Side-chain swaps in a nanobody against Ribosome production factor 1

The target was the Brix domain of Ribosome production factor 1 from Saccharomyces cerevisiae: PKIFLTTNVNAKKSAYEFANILIEILPNVTFVKRKFGYKLKEISDICIKRNFTDIVIINEDKKKVTGLTFIHLPEGPTFYFKLSSFVEVKKIVGHGRPTSHIPELILNNFQTRLGQTVGRLFQSILPQNPDIEGRQVITLHNQRDYIFFRRHRYVFKDNERVGLQELGPQFTLKLKRLQRGIKE

The starting nanobody, numbered sequentially rather than by an antibody scheme, was: EVQLVESGGGLVQPGGSLTLSCAASGFTDGILVTAWYRQAPGKKRELVAGIFGRGITAYADSVKGRFTISRDNAKNSVYLQMNSLRAEDTAVYYCAAQGLSRPDGRRVDYWGQGTLVTVSS

Predicted structure:
Amino acid sequence: PKIFLTTNVNAKKSAYEFANILIEILPNVTFVKRKFGYKLKEISDICIKRNFTDIVIINEDKKKVTGLTFIHLPEGPTFYFKLSSFVEVKKIVGHGRPTSHIPELILNNFQTRLGQTVGRLFQSILPQNPDIEGRQVITLHNQRDYIFFRRHRYVFKDNERVGLQELGPQFTLKLKRLQRGIKE
Amino acid sequence: EVQLVESGGGLVQPGGSLTLSCAASGFTDGILVTAWYRQAPGKKRELVAGIFGRGITAYADSVKGRFTISRDNAKNSVYLQMNSLRAEDTAVYYCAAQGLSRPDGRRVDYWGQGTLVTVSS
């Protein structure tokens, strides 16, 4: 995939901090600051000409990231998720440091028809060729239409035990809109 | 509630083979890591093998080349194939699992009750 990442107009610091997280996670990302005066249709047309496969928009309101929009090009569909329960890495007790290794993706509980559609979105935009050596995993756990994002490292401690070290961040997505076309 | 049930233990001669099974039931949260541990009488519990994510495995040095951990996601089961068994492999074998973080932030570790493996003439 070739991903165009941007924000809403007049985004603040929190949106740019979140953009840095997405740059770490998403493959082949170009981040461009949102310019005033350009409608989404115009941005989409430019992205199509430049062979982008997807647009991701970070939605921020009142200095908080509140949503994510995913647009498949050239003709949709478009997904809008409300984002909640954000916990930044530094507030996670015992967190590790992520490395540049491409993480494995695990989707849990996406078996309904809608769940399969959402699962295909995440499989299409998240890395598909993990670096096994990094032992890093992104999990998306779907429970009652809330999707919990977590990132961990598999640890093997002194041949005595195995476990998980959280890398962060934590957040929750809930699908609010799914439309077949591109957002206007 | 998630429960782990081990099976397949028993008496086997040195040099023999045995397959242990760990069946998970009561699934409401995903399981991310499954491991086999063992404890011989009078000794500390020790790691035998682990399986992570989509199939990354790890083994204790004492069992490398003789034991193989595998998983059948359709049956929610993890297996330990034990070959070339030795007397020192005699122990109670425990299945353990570590799942996804719960929405409230709690992490839950699950343990089975164990299955006895005896390697003796």
């Amino acid at each position: 995939p070739k991903i165009f990442l941007t924000t809403n107009v007049n985004a603040k610091k929190s949106a740019y901090e979140f953009a840095n997280i997405l740059i770490e996670i998403l493959p082949n990302v170009t981040f461009v600051k949102r310019k005033f005066g350009y409608k989404l249709k115009e941005i989409s047309d430019i992205c199509i000409k430049r062979n982008f496969t997807d647009i991701v928009i970070i939605n921020e309101d009142k200095k908080k990231v509140t949503g994510l929009t995913f647009i498949h090009l050239p003709e949709g569909p478009t997904f809008y998720f409300k984002l909640s329960s954000f916990v930044e890495v530094k507030k996670i007790v015992g967190h590790g440091r992520p490395t540049s290794h491409i993480p494995e993706l695990i989707l849990n509980n996406f078996q309904t028809r809608l769940g399969q559609t959402v699962g295909r979105l995440f499989q299409s935009i998240l890395p598909q060729n993990p670096d096994i050596e990094g032992r890093q995993v992104i999990t998306l756990h779907n429970q009652r239409d809330y999707i919990f994002f977590r990132r961990h490292r598999y640890v093997f401690k002194d041949n005595e035990r195995v476990g998980l070290q959280e890398l962060g961040p934590q957040f929750t997505l809930k699908l609010k809109r799914l439309q077949r076309g591109i957002k206007e | 509630e998630v429960q782990l049930v081990e099976s397949g233990g028993g008496l086997v001669q040195p040099g023999g083979s045995l397959t242990l099974s760990c069946a998970a039931s009561g699934f409401t949260d995903g399981i991310l890591v499954t491991a086999w541990y063992r404890q011989a009488p009078g000794k500390k519990r020790e790691l035998v093998a682990g399986i992570f994510g989509r199939g990354i495995t790890a083994y204790a040095d004492s069992v490398k080349g003789r034991f193989t951990i595998s998983r059948d996601n359709a049956k929610n089961s993890v297996y330990l194939q034990m070959n070339s068994l030795r007397a020192e492999d005699t122990a109670v074998y425990y299945c353990a699992a570590q799942g996804l973080s719960r929405p409230d932030g709690r992490r839950v570790d699950y343990w089975g009750q164990g299955t006895l493996v005896t390697v003796s003439s």

All structures and binding outcomes described here were computed predictions, not measurements.

Design 1. Honestly, the F52E and L100N mutant looked like a wash in the prediction. In CDR2, Glu52 kept the old phenylalanine's contact with target Tyr154 but sat near the like charge of target Glu104. In CDR3, Asn100 gave up leucine's contact with target His141 and hydrogen-bonded to target Thr139. Gains and losses may have cancelled, and the starting nanobody remained the baseline.

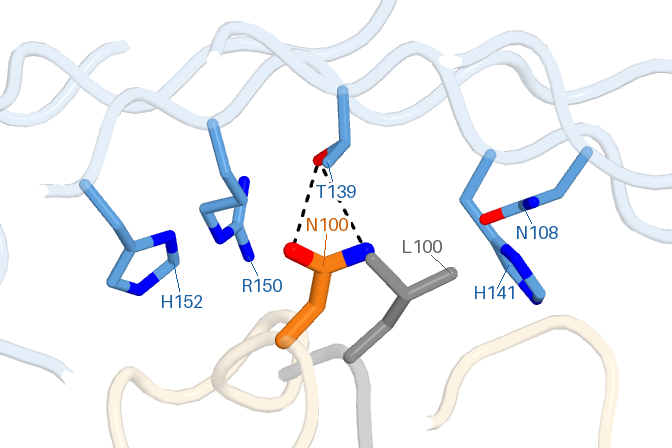
L100N, with the old side chain gray, the new one orange, and target residues including Thr139, His141 and Arg150 blue. These views use one predicted model apiece and draw its polar contacts as dashes; the text counts only contacts that most of the models share.

Design 2. Bearing the R54L and I56R swaps in CDR2, the binder was predicted to bind with about unchanged strength. Leu54 kept the backbone hydrogen bond to target Glu104 and added contact with target Ile106. Arg56 lay against target Ile132 and Tyr154, as isoleucine had, and formed a salt bridge with Glu104. These additions brought no net gain, so neither swap was kept.

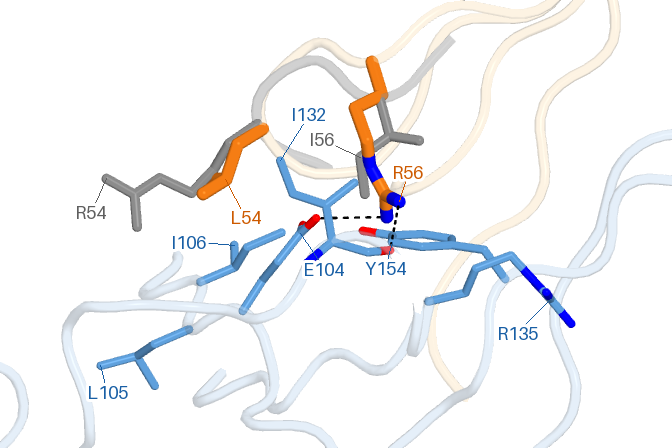
R54L and I56R with target Glu104, Ile106, Ile132 and Tyr154.

Design 3. The bottom line on V33F with I56R was that predicted binding was probably poorer. Arg56 again paired with target Glu104, but in CDR1, Phe33 left valine's partners, target Tyr154 and Val162, for Phe156 and Gly163. The binder shifted, and its framework Tyr37 lost a hydrogen bond to the target backbone. The ring may have been too bulky, and the baseline stood.

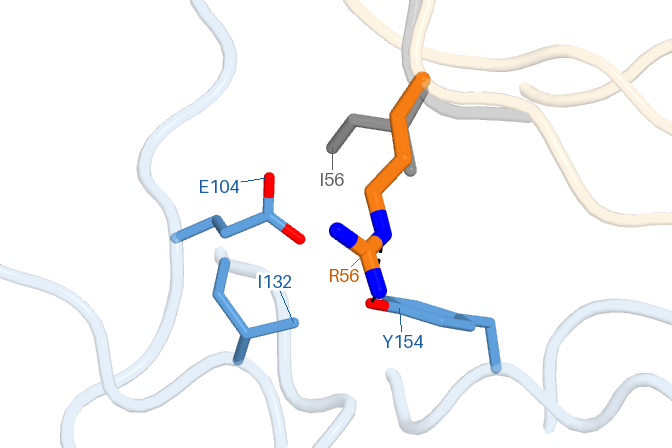
I56R with target Glu104, Ile132 and Tyr154, the old binder laid onto the new pose.

Design 4. Following G30I, A58V and R102L, the target was predicted to be bound far better than by the baseline. In CDR1, Ile30 packed against target Asn108 and His141, which glycine had only grazed. In CDR3, Leu102 also met His141, whereas arginine had hovered at the edge of target Arg150. Val58 in CDR2 kept alanine's contact with target Phe156. Nonpolar cover around His141 plausibly helped, though no swap was tested alone. All three entered the new baseline.

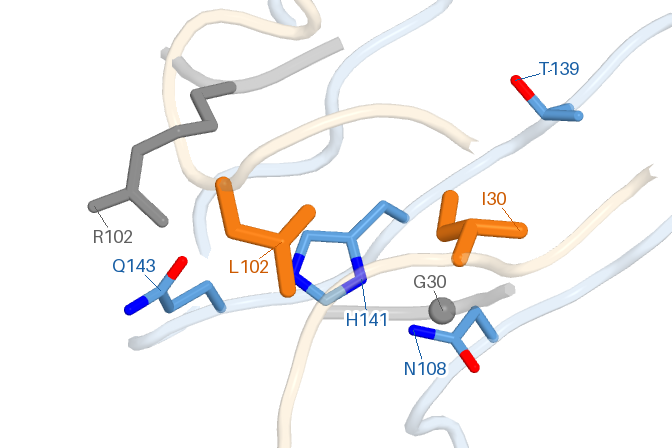
G30I and R102L with target Asn108, Thr139, His141 and Gln143.

Design 5. The R54H and G99E mutant honestly looked like a step backward in the model. His54 added a hydrogen bond to target Glu104 but lost arginine's bond to the backbone of target Leu105. In CDR3, Gly99 had brushed target Leu164, while Glu99 found no stable target partner. Either change could have been costly, and both were dropped.

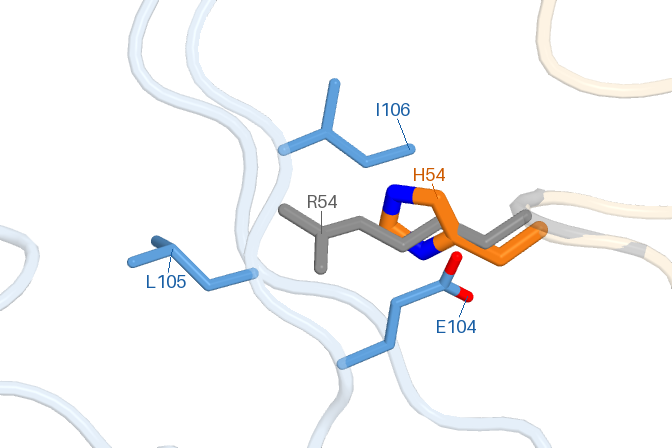
R54H with target Glu104, Leu105 and Ile106.

Design 6. Carrying I30G and R54G, the binder was expected to hold the target less strongly. Gly30 scarcely reached target Asn108 and His141, and Gly54 retained only the backbone hydrogen bond to target Glu104. Removing side chains sacrificed packing and may also have loosened both loops. The baseline stayed.

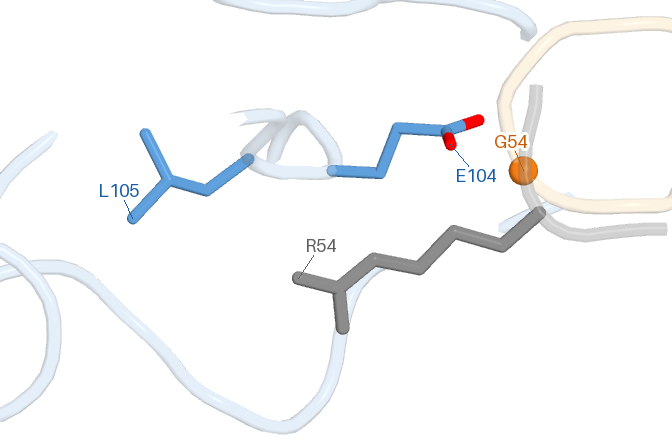
R54G with target Glu104 and Leu105.

Design 7. For L32F with Y59V, the bottom line was poorer predicted binding. In CDR1, Phe32 added target Ile106 and Val137 to leucine's partners, Thr139 and Leu164, but the binder moved and its Val33 came off target Tyr154 and Leu164. In CDR2, Val59 lost tyrosine's faint touch on target Phe156. The larger residue at 32 may have displaced its neighbours, and neither swap was retained.

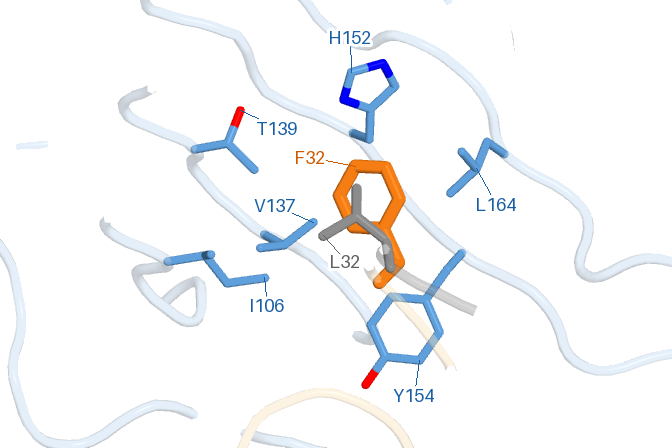
L32F with target Ile106, Val137, Thr139 and Leu164.

Design 8. After I30E, V58L and P103M, the target was expected to be bound worse than by the baseline. Glu30 lost isoleucine's hold on target Asn108 and His141, perhaps because a carboxylate preferred water. Leu58 reached target Val162 as well as Phe156, while framework Leu47 lost that phenylalanine. In CDR3, Met103 met target Gln143 instead of proline's partner, Phe148. Their effects could not be separated, and all were discarded.

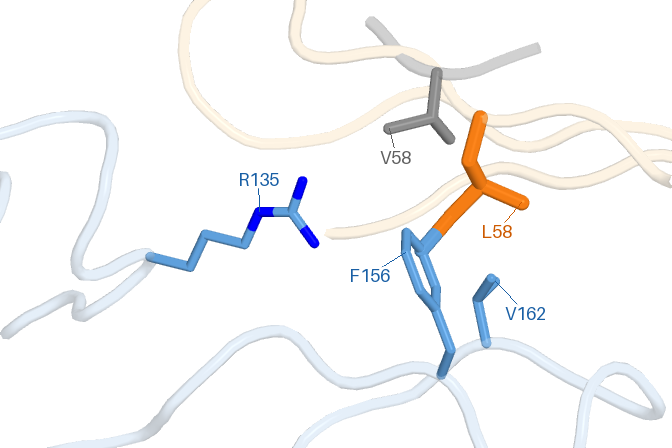
V58L with target Arg135, Phe156 and Val162.

Design 9. Frankly, the L32W mutant looked like a large step backward in the prediction. Tryptophan kept leucine's contacts and added target Val137 and His152, but the binder repositioned. Its Ile30 left target Asn108, and its Val33 again left target Tyr154 and Leu164. This lone swap, together with design 7, suggested too little room for an aromatic ring, and Leu32 stayed.

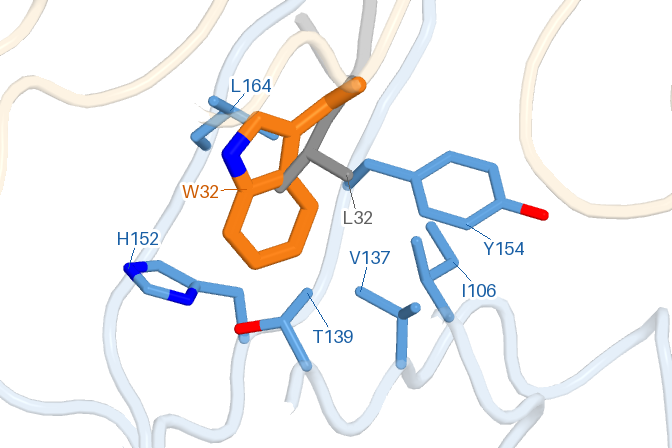
L32W with target Val137, Thr139, His152 and Leu164.

Design 10. Bearing G53K in CDR2, the binder was modelled as binding less strongly. Lysine touched target Ile106, but the backbone hydrogen bonds from position 53 to target Tyr154 and from binder Arg54 to target Glu104 disappeared. A long, charged side chain may have suited this nonpolar neighbour poorly. The baseline was unchanged.

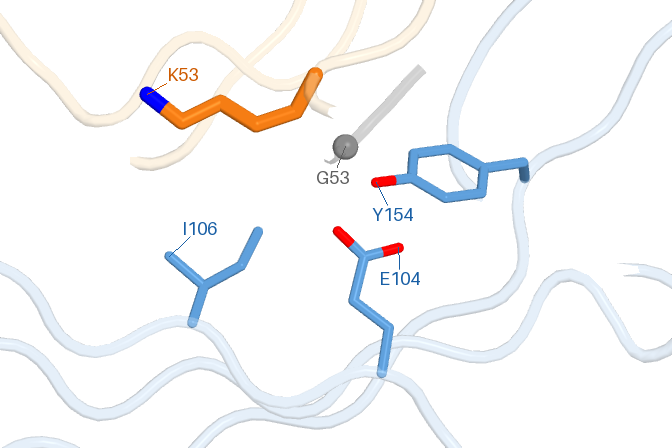
G53K with target Glu104, Ile106 and Tyr154.

Design 11. The bottom line on A35M, F52L and P103F was far poorer computed binding. In CDR1, Met35 pressed on target Phe156 and Val162, where alanine had only skimmed the valine. Leu52 traded Val162 for Phe156, and Phe103 made weaker contact with target Phe148 than proline had. Binder Val33 and Tyr37 also lost Val162, hinting at crowding there. None of these swaps went forward.

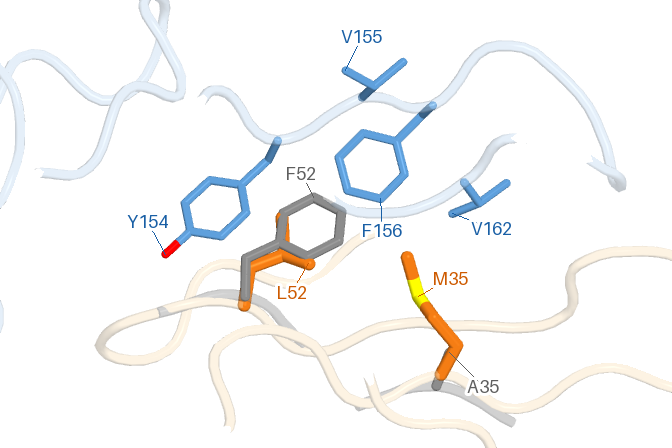
F52L and A35M with target Tyr154, Phe156 and Val162.

Design 12. Following I30G and L102R, the target was predicted to be bound far worse than by the baseline. Gly30 made a backbone hydrogen bond to target Asn108 and Arg102 bonded to target Gln143, but neither packed against target His141. Undoing these two swaps while keeping Val58 suggested that the pair had carried much of design 4's gain. Ile30 and Leu102 stayed.

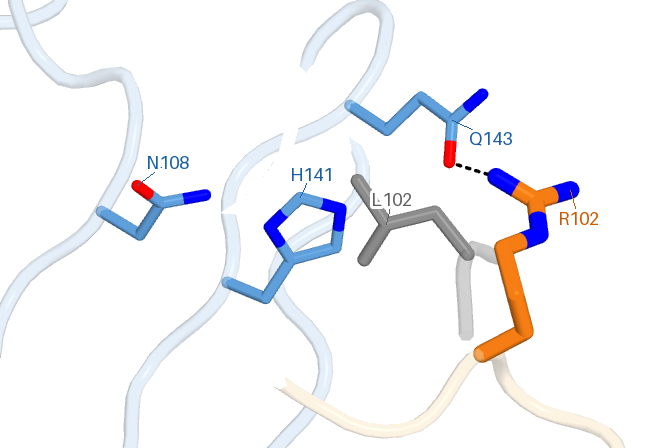
L102R with target Asn108, His141 and Gln143.

Design 13. Honestly, the modelled G105Y mutant looked like a step backward. Where this CDR3 glycine had just reached target Arg150, tyrosine lay against target His141, Phe148 and Arg150. However, binder Ile30, Val33 and Leu47 lost target Asn108, Leu164 and Arg161, respectively. Accommodating the rigid ring apparently cost more than it gave, and the swap was dropped.

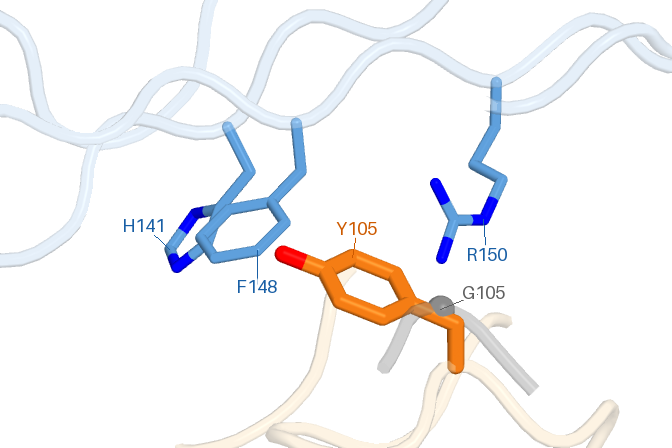
G105Y with target His141, Phe148 and Arg150.

Design 14. With G53R and L102R, the binder was predicted to bind less strongly. Like lysine before it, Arg53 met target Ile106 and lost the backbone bond to target Tyr154. Arg102 kept contact with target His141 and hydrogen-bonded to target Gln143. Both swaps put charge where uncharged residues may have fitted better, and the baseline held.

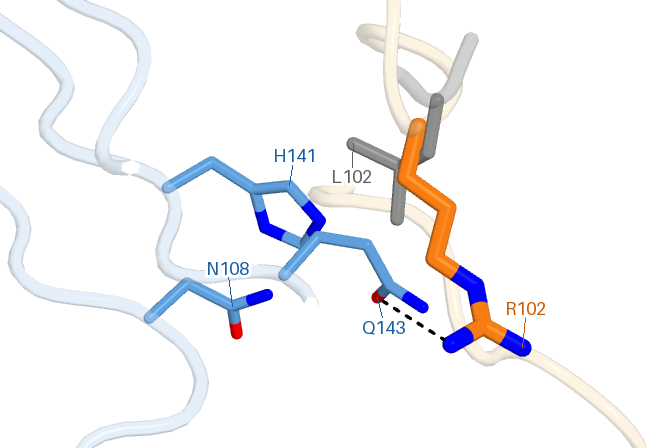
L102R beside target Asn108, His141 and Gln143.

Design 15. For V33I, the bottom line was slightly improved predicted binding. Isoleucine preserved valine's contacts with target Tyr154, Val162 and Leu164 and added Gly163, with no changes elsewhere. One extra carbon seemed to fill spare room without disturbing the fit. Ile33 joined the baseline.

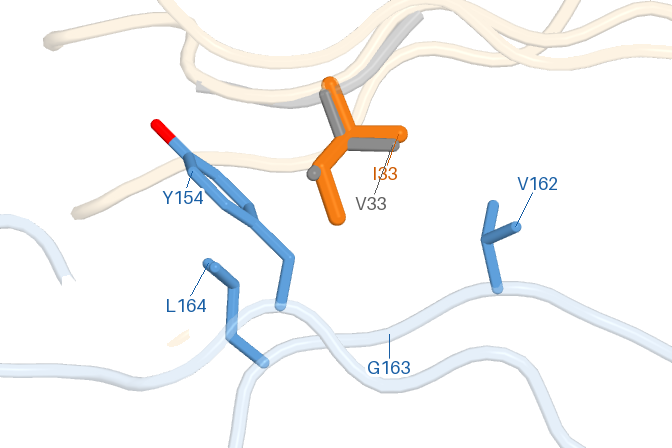
V33I with target Tyr154, Val162, Gly163 and Leu164.

Design 16. After G53A and G105M, the target was expected to be bound better than by the baseline. Ala53 exchanged glycine's backbone bond to target Tyr154 for contact with target Ile106, as lysine and arginine had, but without their length or charge. Met105 spread across target Thr139, His141, Phe148 and Arg150, a surface glycine had left almost untouched, perhaps flexing where tyrosine could not. Neither swap was isolated, and both entered the baseline.

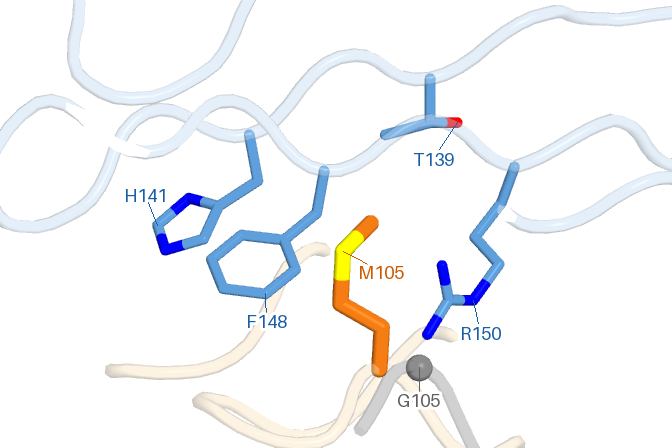
G105M with target Thr139, His141, Phe148 and Arg150.

Design 17. The I33Y, R54V and V58Q mutant frankly looked like a predicted step backward. Tyr33 gained target Phe156 but lost Gly163 and Leu164, Val54 lost target Leu105 and Ile106, and polar Gln58 barely reached Phe156, where valine had packed. The binder shifted, and its Tyr37 let go of target Arg161 and Val162. This echo of design 3 suggested excess bulk at 33, though the other swaps may have contributed. None was kept.

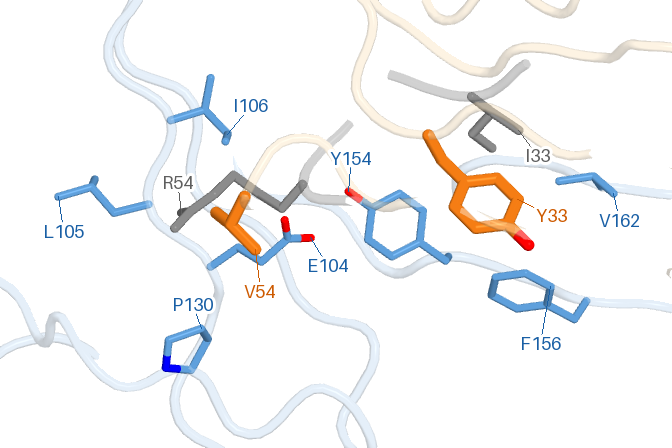
I33Y and R54V with target Glu104, Ile106, Tyr154, Phe156 and Val162.

Design 18. Bearing I33F, V58I and P103R, the binder was computed to bind less strongly. Phe33 lost isoleucine's contacts with target Gly163 and Leu164, while Ile58 stayed on target Phe156. Arg103 had no lasting target partner, where proline had brushed Gln143. Binder Leu47 also lost target Asn159 and Glu160. A ring at 33 was again a plausible cause, and the baseline stood.

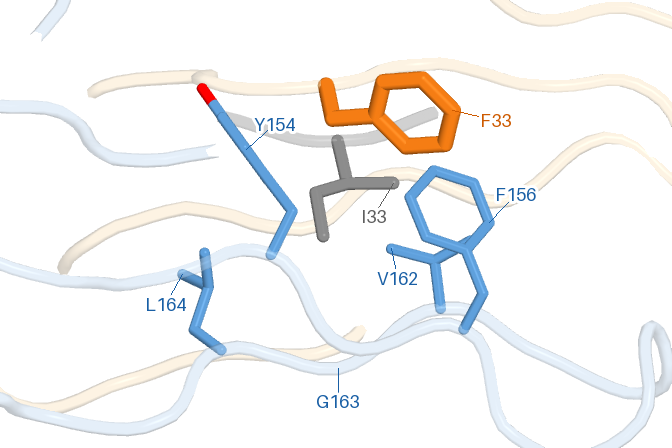
I33F with target Tyr154, Val162, Gly163 and Leu164.

Design 16 was the best overall, with a confidently modelled interface and far better predicted binding than the start. It carried G30I, V33I, G53A, A58V, R102L and G105M: EVQLVESGGGLVQPGGSLTLSCAASGFTDIILITAWYRQAPGKKRELVAGIFARGITVYADSVKGRFTISRDNAKNSVYLQMNSLRAEDTAVYYCAAQGLSLPDMRRVDYWGQGTLVTVSS

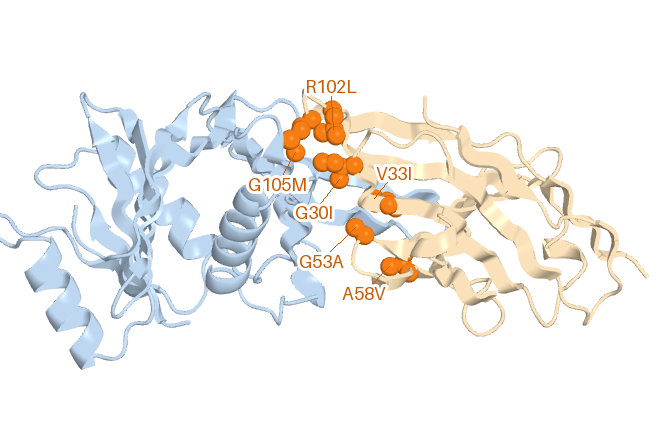
The whole final complex, with the target pale blue, the binder pale orange and side chains that differ from the start as orange spheres.

The predictions favored a binder that covered two target patches with medium-sized nonpolar side chains. Around target Thr139 and His141, these were binder Ile30, Leu100, Leu102 and Met105, the last extending to target Phe148 and Arg150. Along the target stretch from Tyr154 to Leu164, they were binder Leu32, Ile33 and Val58, supported by Phe52 and by framework Tyr37 and Leu47, which both hydrogen-bonded to the target backbone. Beside target Glu104 and Ile106, the favored design placed a small residue at 53 and kept Arg54.

The predictions disfavored aromatic rings at binder positions 32, 33 and 105, long cationic side chains at 53, glycine or glutamate at 30, and arginine at 102, although several of these lessons rested on combined swaps. Extra contacts, even a salt bridge, did not by themselves improve predicted binding. Added packing tended to be favored when the binder kept its pose and its framework stayed against the target.